The target is the bacterial ferric uptake regulation protein.

Target sequence: MLRGYIAQKKLKSSRQRDEIARIFFSMKGHVNLDELYRQAARVNPRIGYTTVYRTLKLLTECGMAVERKFADGQARYENVDQGEHHDHLICLSCGKILEFTDDRIEKMQEEIAARHHFAIKDHRLEIYGACADCLKKEKNSPSPPLGKGGYRGICR

Starting minibinder sequence: MEVVLLRKTPRMVVLRVDDNIFLMYNPPRKRLQVFGPDEPVEYRVEDGVLIVRFVRSGKTVRIRL

Predicted structure:
């Protein structure tokens, strides 16, 4: 009786968790909690916001999702896709993330590990800098007038 | 033992086993990753069926690819 009630509650929770996970793995790129919730609620309106949060936390804790915080204060989640491994270029100015894969990097890592008799399980490569758009803005952004309140007059 | 199929594409098969074990299999590379509690696994594919054996618990998962 009590065991049957608990089993029923656990089964219902697992179903919603599975529904959320299916949606998450179908989404590409970097997904925030609100986006995932909106998609999950469209599929099953009974799914609550807290259940979505707990599912993302579970996936992150087990290694199936990667949480990243950006300069806008928003956490975003990327699923781990075994069929495609991505390294990242991260713009420190605008937070843009560029994904790349290069087999030469993977080969070099394997060679290094072999020399040290090390068994590779995973790696992460993140390169921080400025994207082309931000570099272009710096080139085209005139300095404000120094000592004059930071703007140029429009005298004619 | 509960086995739930979460995703199946030509490049990725994702399963949940019980509450918190996830299996991710890449058919082209024939590579399995296990997420969750640290337990060794053995796996093979026979006649289009992925067979995963959890060494310590003795659990066996079979899923048609």
């Amino acid at each position: 009786m009590l065991r049957g009630y608990i089993a029923q509650k656990k089964l219902k929770s697992s179903r919603q968790r599975d529904e959320i996970a299916r949606i998450f793995f179908s989404m590409k790129g970097h997904v925030n909690l609100d986006e995932l919730y909106r998609q999950a609620a469209r599929v099953n309106p009974r799914i609550g916001y807290t259940t979505v949060y707990r599912t993302l936390k579970l996936l992150t804790e087990c290694g199936m999702a990667v949480e990243r915080k950006f300069a806008d204060g928003q956490a975003r989640y990327e699923n781990v896709d075994q069929g495609e491994h991505h390294d990242h270029l991260i713009c420190l100015s605008c937070g843009k993330i560029l994904e790349f894969t290069d087999d030469r990097i993977e080969k070099m890592q394997e060679e290094i590990a072999a020399r040290h008799h090390f068994a590779i399980k995973d790696h992460r490569l993140e390169i921080y800098g400025a994207c082309a758009d931000c570099l272009k803005k710096e080139k085209n952004s005139p300095s404000p007038p120094l000592g004059k309140g930071g703007y140029r007059g429009i005298c004619r | 033992m509960e086995v739930v199929l979460l995703r199946k594409t030509p490049r990725m098969v994702v399963l949940r086993v019980d509450d918190n074990i996830f299996l991710m299999y890449n058919p082209p590379r024939k590579r399995l990753q296990v997420f969750g509690p640290d337990e060794p696994v053995e796996y093979r594919v026979e006649d289009g069926v992925l067979i995963v054996r959890f060494v310590r618990s003795g659990k066996t998962v079979r899923i048609r690819l």

All structures and outcomes here are computed predictions, and none has been tested experimentally.

## Mutant 1: Leu32Glu

Binder Leu32, on strand 4, only grazes target Gln82. What happens when it becomes glutamate?

Result: The mutant underperforms its parent, the starting design, in silico. No reliable complex is predicted. Losing so slight a contact hardly explains that, and the new charge may instead disturb the binder's own fold.

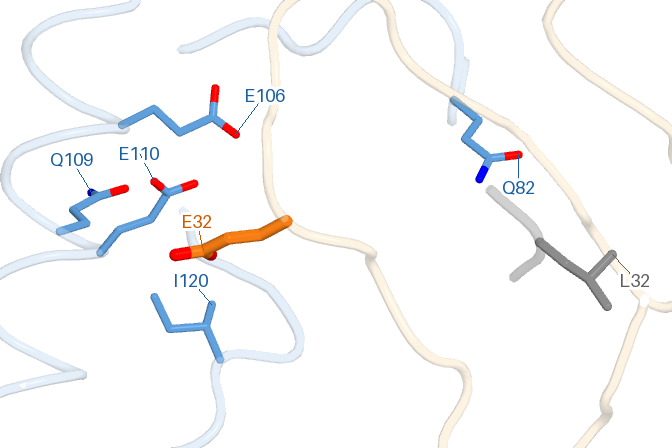
Leu32Glu laid onto the parent's pose near target Gln82, Glu106 and Glu110, with the old side chain gray, the new one orange and target residues blue. Only one of the repeated predictions is pictured each time, with dashes for its possible hydrogen bonds; the text follows the consensus of the predictions, so the two can differ.

## Mutant 2: Arg7Ala, Arg16Asn, Tyr25Leu

Binder Arg7, on strand 1, rests against target Phe25 and Ser26. Binder Arg16, on strand 2, forms a salt bridge with target Asp18 but also lies near target Arg17, while binder Tyr25 has no lasting contact. How does replacing all three play out?

Result: In silico, the combination underperforms, and the binder cannot be placed with confidence. Lost packing and a lost salt bridge are plausible causes, though no change is isolated.

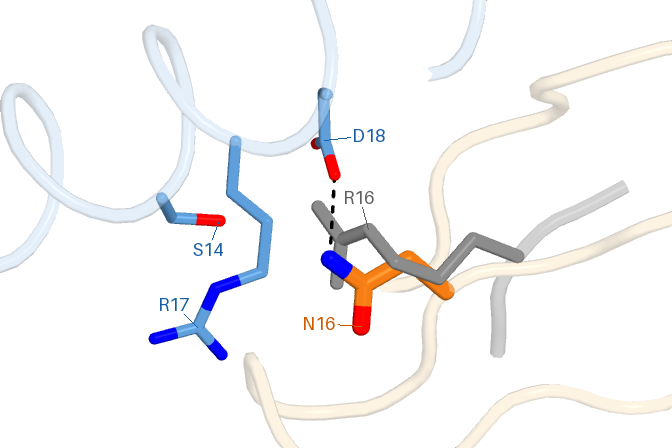
Arg16Asn beside target Ser14, Arg17 and Asp18.

## Mutant 3: Phe35Asp

On strand 4, binder Phe35 covers target Cys62, Gly63 and Met64. What does aspartate do in its place?

Result: Aspartate underperforms in silico, leaving the binding mode uncertain. A short, charged side chain probably suits this largely nonpolar patch poorly, because burying it strips away water without supplying an opposite charge.

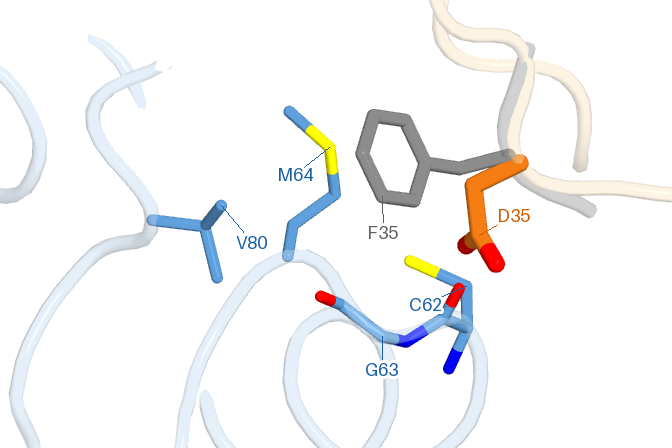
Phe35Asp laid onto the parent's pose, with target Cys62, Gly63, Met64 and Val80.

## Mutant 4: Arg7His, Met24Val, Phe35Tyr

Binder Arg7 meets target Phe25 and Ser26, binder Met24 on strand 3 meets target Val80 and Gln82, and binder Phe35 spans target Cys62 to Met64. What if all three change together?

Result: This mutant outperforms by a wide margin in silico and becomes the parent. The binder shifts, with its His7 touching target Phe25 and hydrogen bonding to target Asp81. Binder Val24 lies against target Met64, and binder Tyr35 against target Cys62. Target Asp81 also gains a hydrogen bond from binder Thr9 and a salt bridge with binder Arg11. This polar network may outweigh some packing lost along strands 1 and 2, but no single change can take the credit.

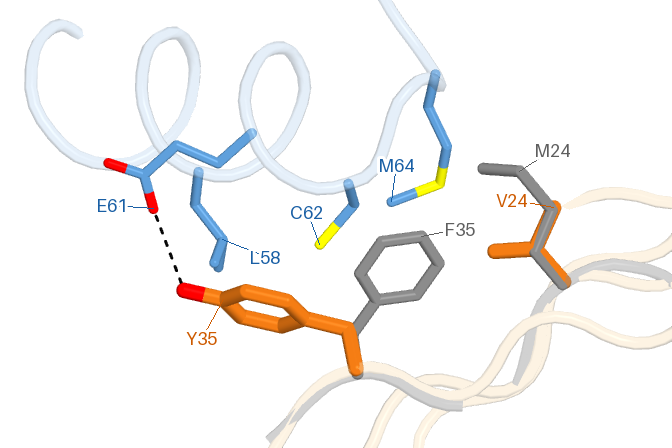
Phe35Tyr and Met24Val near target Leu58, Glu61, Cys62 and Met64, with the old binder laid onto the new pose.

## Mutant 5: Val24Met

Binder Val24 now touches target Met64. How does returning to methionine compare, with binder His7 and Tyr35 retained?

Result: Methionine outperforms valine in silico, and this mutant is the new parent. Binder Met24 contacts both Cys62 and Met64 on the target, suggesting that a longer, flexible side chain fills the patch better. Binder Val14 also picks up target Phe25, binder Tyr35 reaches target Glu61, and binder Asn20 hydrogen bonds to target Arg17.

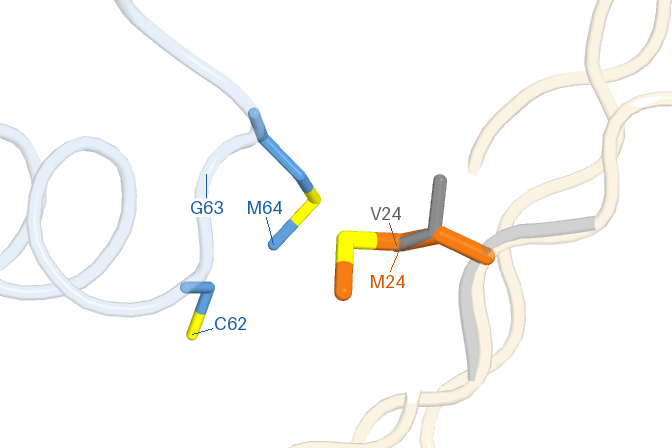
Val24Met against target Cys62, Gly63 and Met64, with the old binder laid onto the new pose.

## Mutant 6: Val4Thr, Met12Leu, Arg29Lys

Binder Met12, on strand 2, sits against target Val80 and Asp81. Binder Val4 brushes target Asp18 and Arg22, and the binder's loop residue Arg29 has no regular partner. Do three conservative changes matter?

Result: The mutant roughly matches the parent in silico and is not carried forward. Binder Leu12 contacts target Phe25 and Asp81, so another nonpolar side chain appears acceptable there.

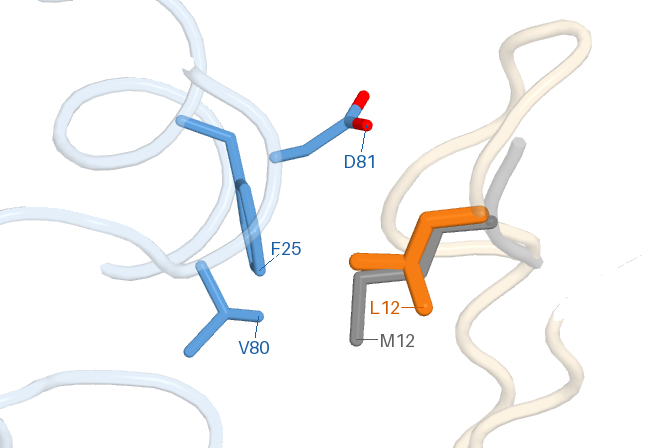
Met12Leu with target Phe25, Val80 and Asp81.

## Mutant 7: Met12Lys

What happens if binder Met12, next to target Val80 and the acidic Asp81, becomes a positively charged lysine?

Result: It underperforms heavily in silico. Binder Lys12 hydrogen bonds to target Asn79 and still touches target Asp81, but the pose moves, and binder His7 and Thr9 lose their hydrogen bonds to that aspartate. The new bond seems a poor trade for the existing network.

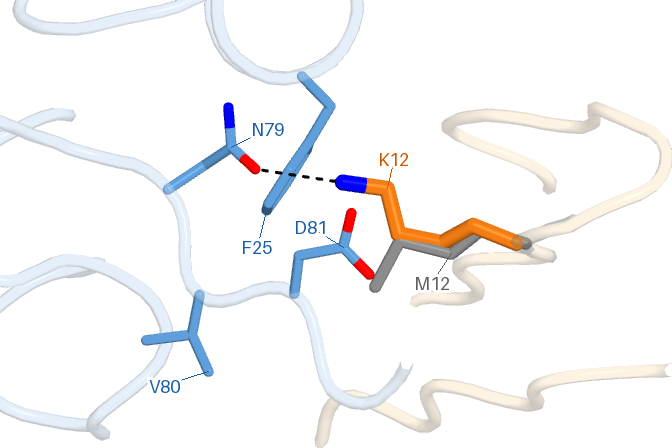
Met12Lys near target Phe25, Asn79, Val80 and Asp81, with the old binder laid onto the new pose.

## Mutant 8: Arg11Pro, Arg16Lys, Asp19Asn

In the parent, binder Arg11 only skims target Asp81, and binder Arg16 pairs with target Asp18. The binder's loop residue Asp19 touches target Lys10, hydrogen bonds to target Ser14 and makes a backbone hydrogen bond with target Arg17. What comes of altering these three?

Result: The trio underperforms severely in silico, and no dependable pose emerges. Proline may distort its loop, or the other changes may weaken the polar contacts along the target's helix.

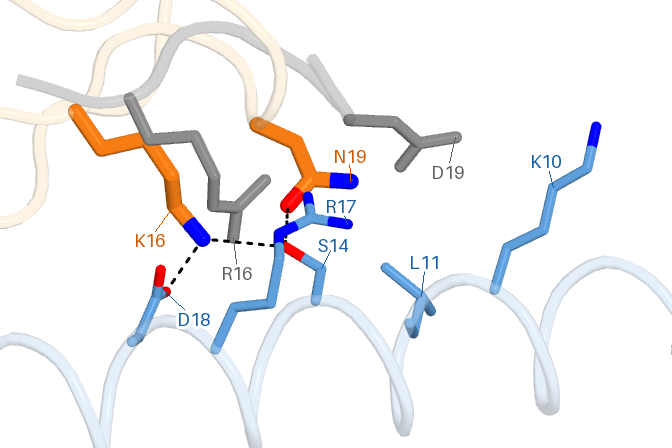
Arg16Lys and Asp19Asn facing target Lys10, Ser14, Arg17 and Asp18.

## Mutant 9: Arg31Asn

Binder Arg31, on strand 4, makes no consistent contact with the target. Does asparagine there make a difference?

Result: In silico, it underperforms by a large margin. The binder moves, its Asp19 losing target Ser14 and its Met24 losing target Cys62. Binder Asn31 has no steady partner either, so the cause is probably indirect, perhaps asparagine's low preference for strands.

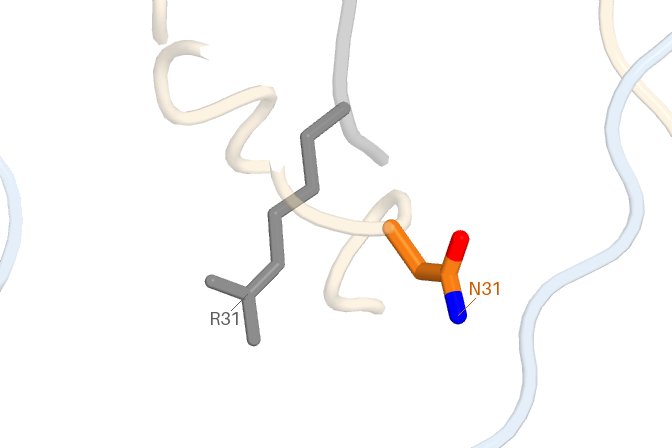
Arg31Asn with the old binder laid onto the new pose and no target residue near enough to draw.

## Mutant 10: Leu6Met, Arg29Lys, Tyr35Trp

Binder Tyr35 lies across target Leu58, Glu61 and Cys62, hydrogen bonding to the glutamate. Binder Leu6 touches target Asp18, while binder Arg29 has no fixed partner. How do these three replacements fare?

Result: They greatly underperform in silico. Binder Trp35 keeps target Leu58 and Cys62 but loses target Glu61, and binder Met6 makes only glancing contacts. A new salt bridge from binder Lys29 to target Glu84 does not compensate. The missing tyrosine hydroxyl is one likely contributor.

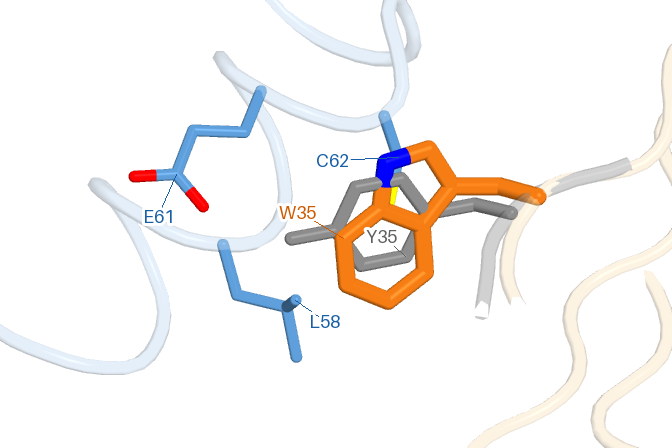
Tyr35Trp beside target Leu58, Glu61 and Cys62.

## Mutant 11: Met24Pro

Binder Met24 nestles against target Cys62 and Met64. What is the effect of proline here?

Result: Proline underperforms sharply in silico. It holds no stable target contact, the pose shifts, and binder Phe22 loses target Cys62. Proline restricts the backbone and lacks the amide hydrogen used in strand pairing, so it probably disrupts strand 3 as well as removing packing.

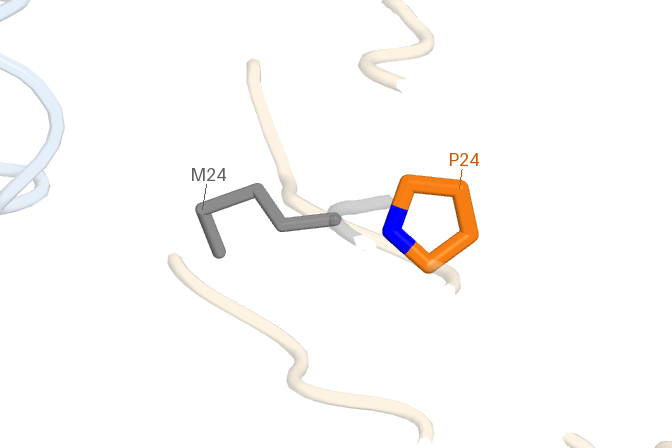
Met24Pro with the old binder laid onto the new pose and no target residue within drawing range.

## Mutant 12: Asn20Tyr, Arg29Trp, Tyr35Ile

In the binder's loops, Asn20 hydrogen bonds to target Arg17, while Arg29 has no lasting contact. Binder Tyr35 engages target Leu58, Glu61 and Cys62. What if the loops gain aromatic rings while strand 4 gives one up?

Result: The mutant strongly underperforms in silico. In a shifted pose, binder Ile35 retains only target Cys62, neither new ring finds a steady partner, and binder Asp19 loses its hydrogen bonds to target Ser14 and Arg17. Losses on both patches probably add up.

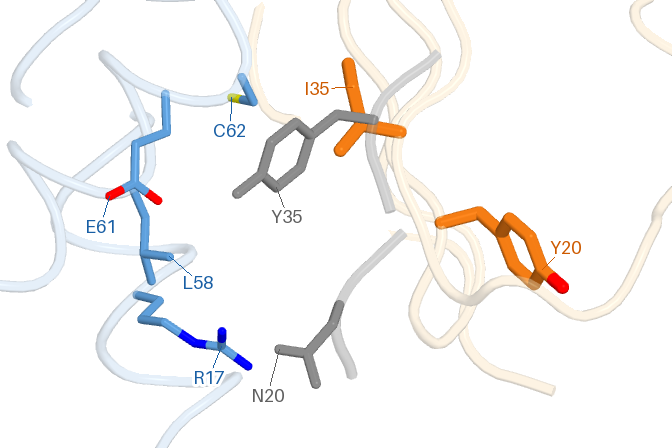
Tyr35Ile and Asn20Tyr with target Arg17, Leu58, Glu61 and Cys62.

## Mutant 13: Val4Lys, Arg11Gln, Phe22Tyr

Binder Phe22, on strand 3, fits against target Leu58, Cys62 and Met64. Binder Val4 lightly touches target Asp18 and Arg22, as binder Arg11 does target Asp81. Where do these changes leave the design?

Result: It underperforms the parent in silico. Binder Tyr22 keeps the ring's contacts and hydrogen bonds to target Arg17, which loses binder Asn20 but gains a salt bridge with binder Asp19. Binder Met24 loses target Cys62, while binder Lys4 and Gln11 stay peripheral. These mixed effects point to no clear cause.

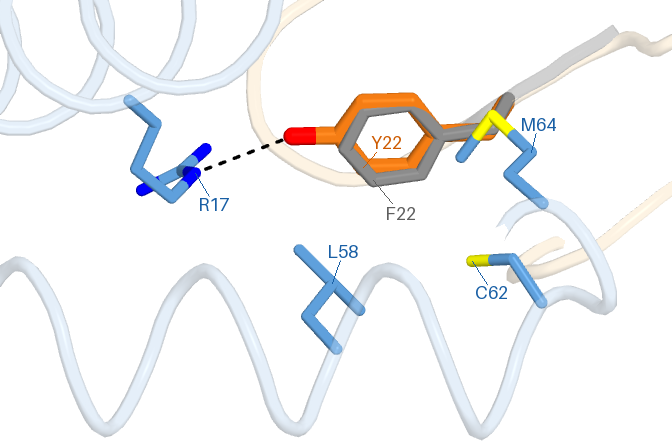
Phe22Tyr among target Arg17, Leu58, Cys62 and Met64.

## Mutant 14: Leu6Asp, Phe22Ile, Pro28His

Binder Leu6 leans on target Asp18, binder Phe22 on target Leu58, Cys62 and Met64, and the binder's loop residue Pro28 has no regular contact. What follows from swapping all three?

Result: The set underperforms markedly in silico, with no trustworthy placement of the binder. Binder Asp6 may repel target Asp18, and isoleucine may cover less of the nonpolar patch than a ring, though neither is tested alone.

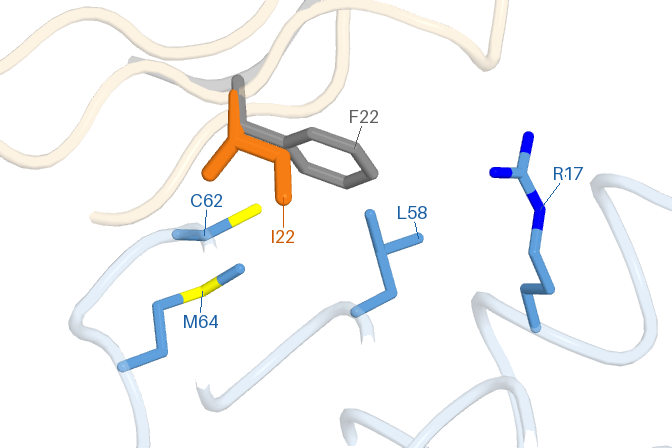
Phe22Ile laid onto the parent's pose, with target Arg17, Leu58, Cys62 and Met64.

## Mutant 15: Phe22Leu

How does leucine alone compare with binder Phe22 against target Leu58, Cys62 and Met64?

Result: Leucine underperforms in silico. It keeps target Leu58 and Met64 but misses target Cys62. As the pose shifts, binder Asn20 loses target Arg17 and binder Tyr35 loses its packing against target Glu61. The patch seems to prefer the breadth of an aromatic ring.

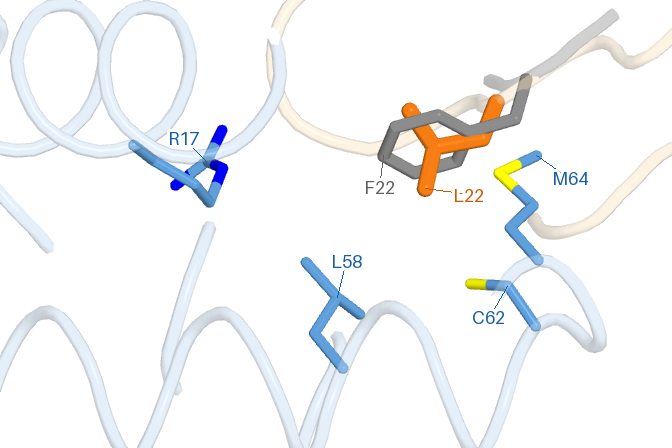
Phe22Leu near target Arg17, Leu58, Cys62 and Met64.

## Mutant 16: Val4Tyr, His7Met, Met24Leu

Binder His7 touches target Phe25 and hydrogen bonds to target Asp81. Binder Met24 meets target Cys62 and Met64, and binder Val4 grazes target Asp18 and Arg22. What do these replacements bring?

Result: In silico they underperform by a long way, and the complex is no longer confidently predicted. Methionine cannot reproduce histidine's side-chain hydrogen bond, which may matter, but the other two changes could also contribute.

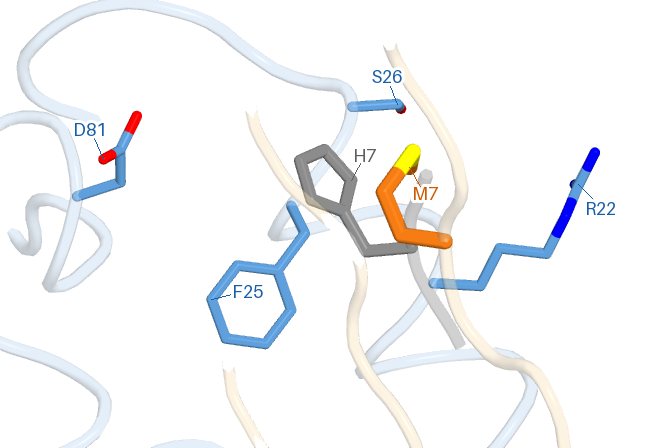
His7Met with target Arg22, Phe25, Ser26 and Asp81.

## Mutant 17: Arg31Ile

Binder Arg31 has no steady partner on the target. What happens with isoleucine in its place?

Result: The two perform about equally in silico, and the parent stays. Binder Ile31 likewise makes no persistent contact. Isoleucine and arginine both suit strands better than asparagine does, which fits the idea that this position supports the binder's fold.

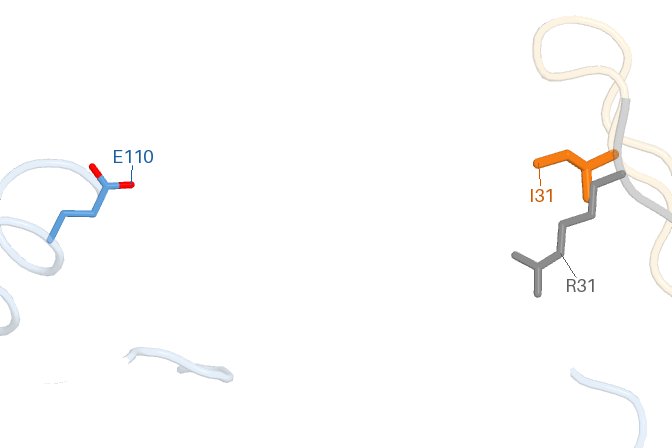
Arg31Ile with target Glu110.

## Mutant 18: Thr9Ser, Phe22Tyr, Arg29Ala

Binder Thr9, on strand 1, touches and hydrogen bonds to target Asp81. Binder Phe22 covers target Leu58, Cys62 and Met64, while binder Arg29 lacks a regular contact. How does this combination compare?

Result: It comes out about level in silico, so the parent is kept. Binder Ser9 preserves the hydrogen bond, and binder Tyr22 keeps the packing while replacing binder Asn20 as a partner for target Arg17. Tyrosine thus looks tolerable, suggesting that the drop in mutant 13 involves Val4Lys or Arg11Gln.

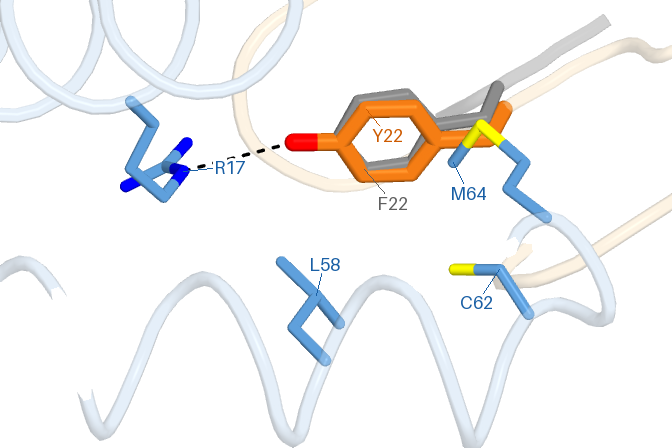
Phe22Tyr beside target Arg17, Leu58, Cys62 and Met64.

## What the predictions favor

The best design overall is mutant 5, which far outperforms the start in silico and differs from it only by Arg7His and Phe35Tyr.

Final sequence: MEVVLLHKTPRMVVLRVDDNIFLMYNPPRKRLQVYGPDEPVEYRVEDGVLIVRFVRSGKTVRIRL

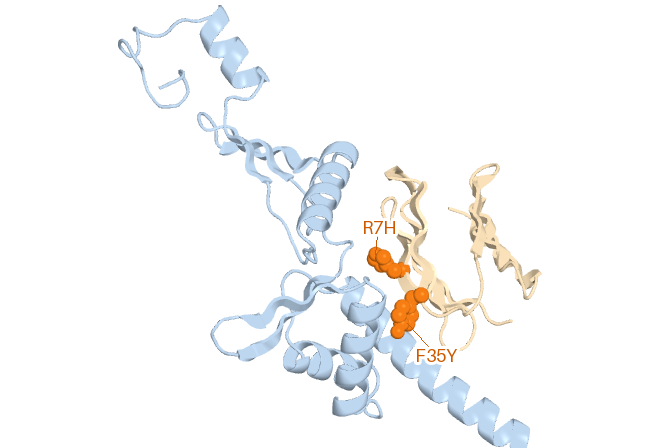
The final complex, with the target pale blue, the binder pale orange and the changed side chains, binder His7 and Tyr35, as orange spheres.

The predictions favor broad coverage of the target's nonpolar Leu58, Cys62 and Met64. On the binder, that means an aromatic ring at position 22, methionine at 24, and tyrosine at 35, which can also hydrogen bond to target Glu61.

Around target Phe25 and Asp81, they favor binder histidine at 7, a small hydroxyl side chain at 9, and nonpolar methionine or leucine at 12. Binder His7 and Tyr35 enter together, so their separate contributions remain unknown. Along the target's helix from Lys10 to Arg22, the preferred design keeps binder Leu6, Arg16, Asp19 and Asn20, although the evidence for these comes only from combined changes.

The predictions argue against lysine at binder position 12, aspartate at 35, and a smaller aliphatic side chain at 22. They also disfavor changes that may unsettle the binder's strands, such as proline at 24, asparagine at 31 or glutamate at 32, even where the position has little contact with the target.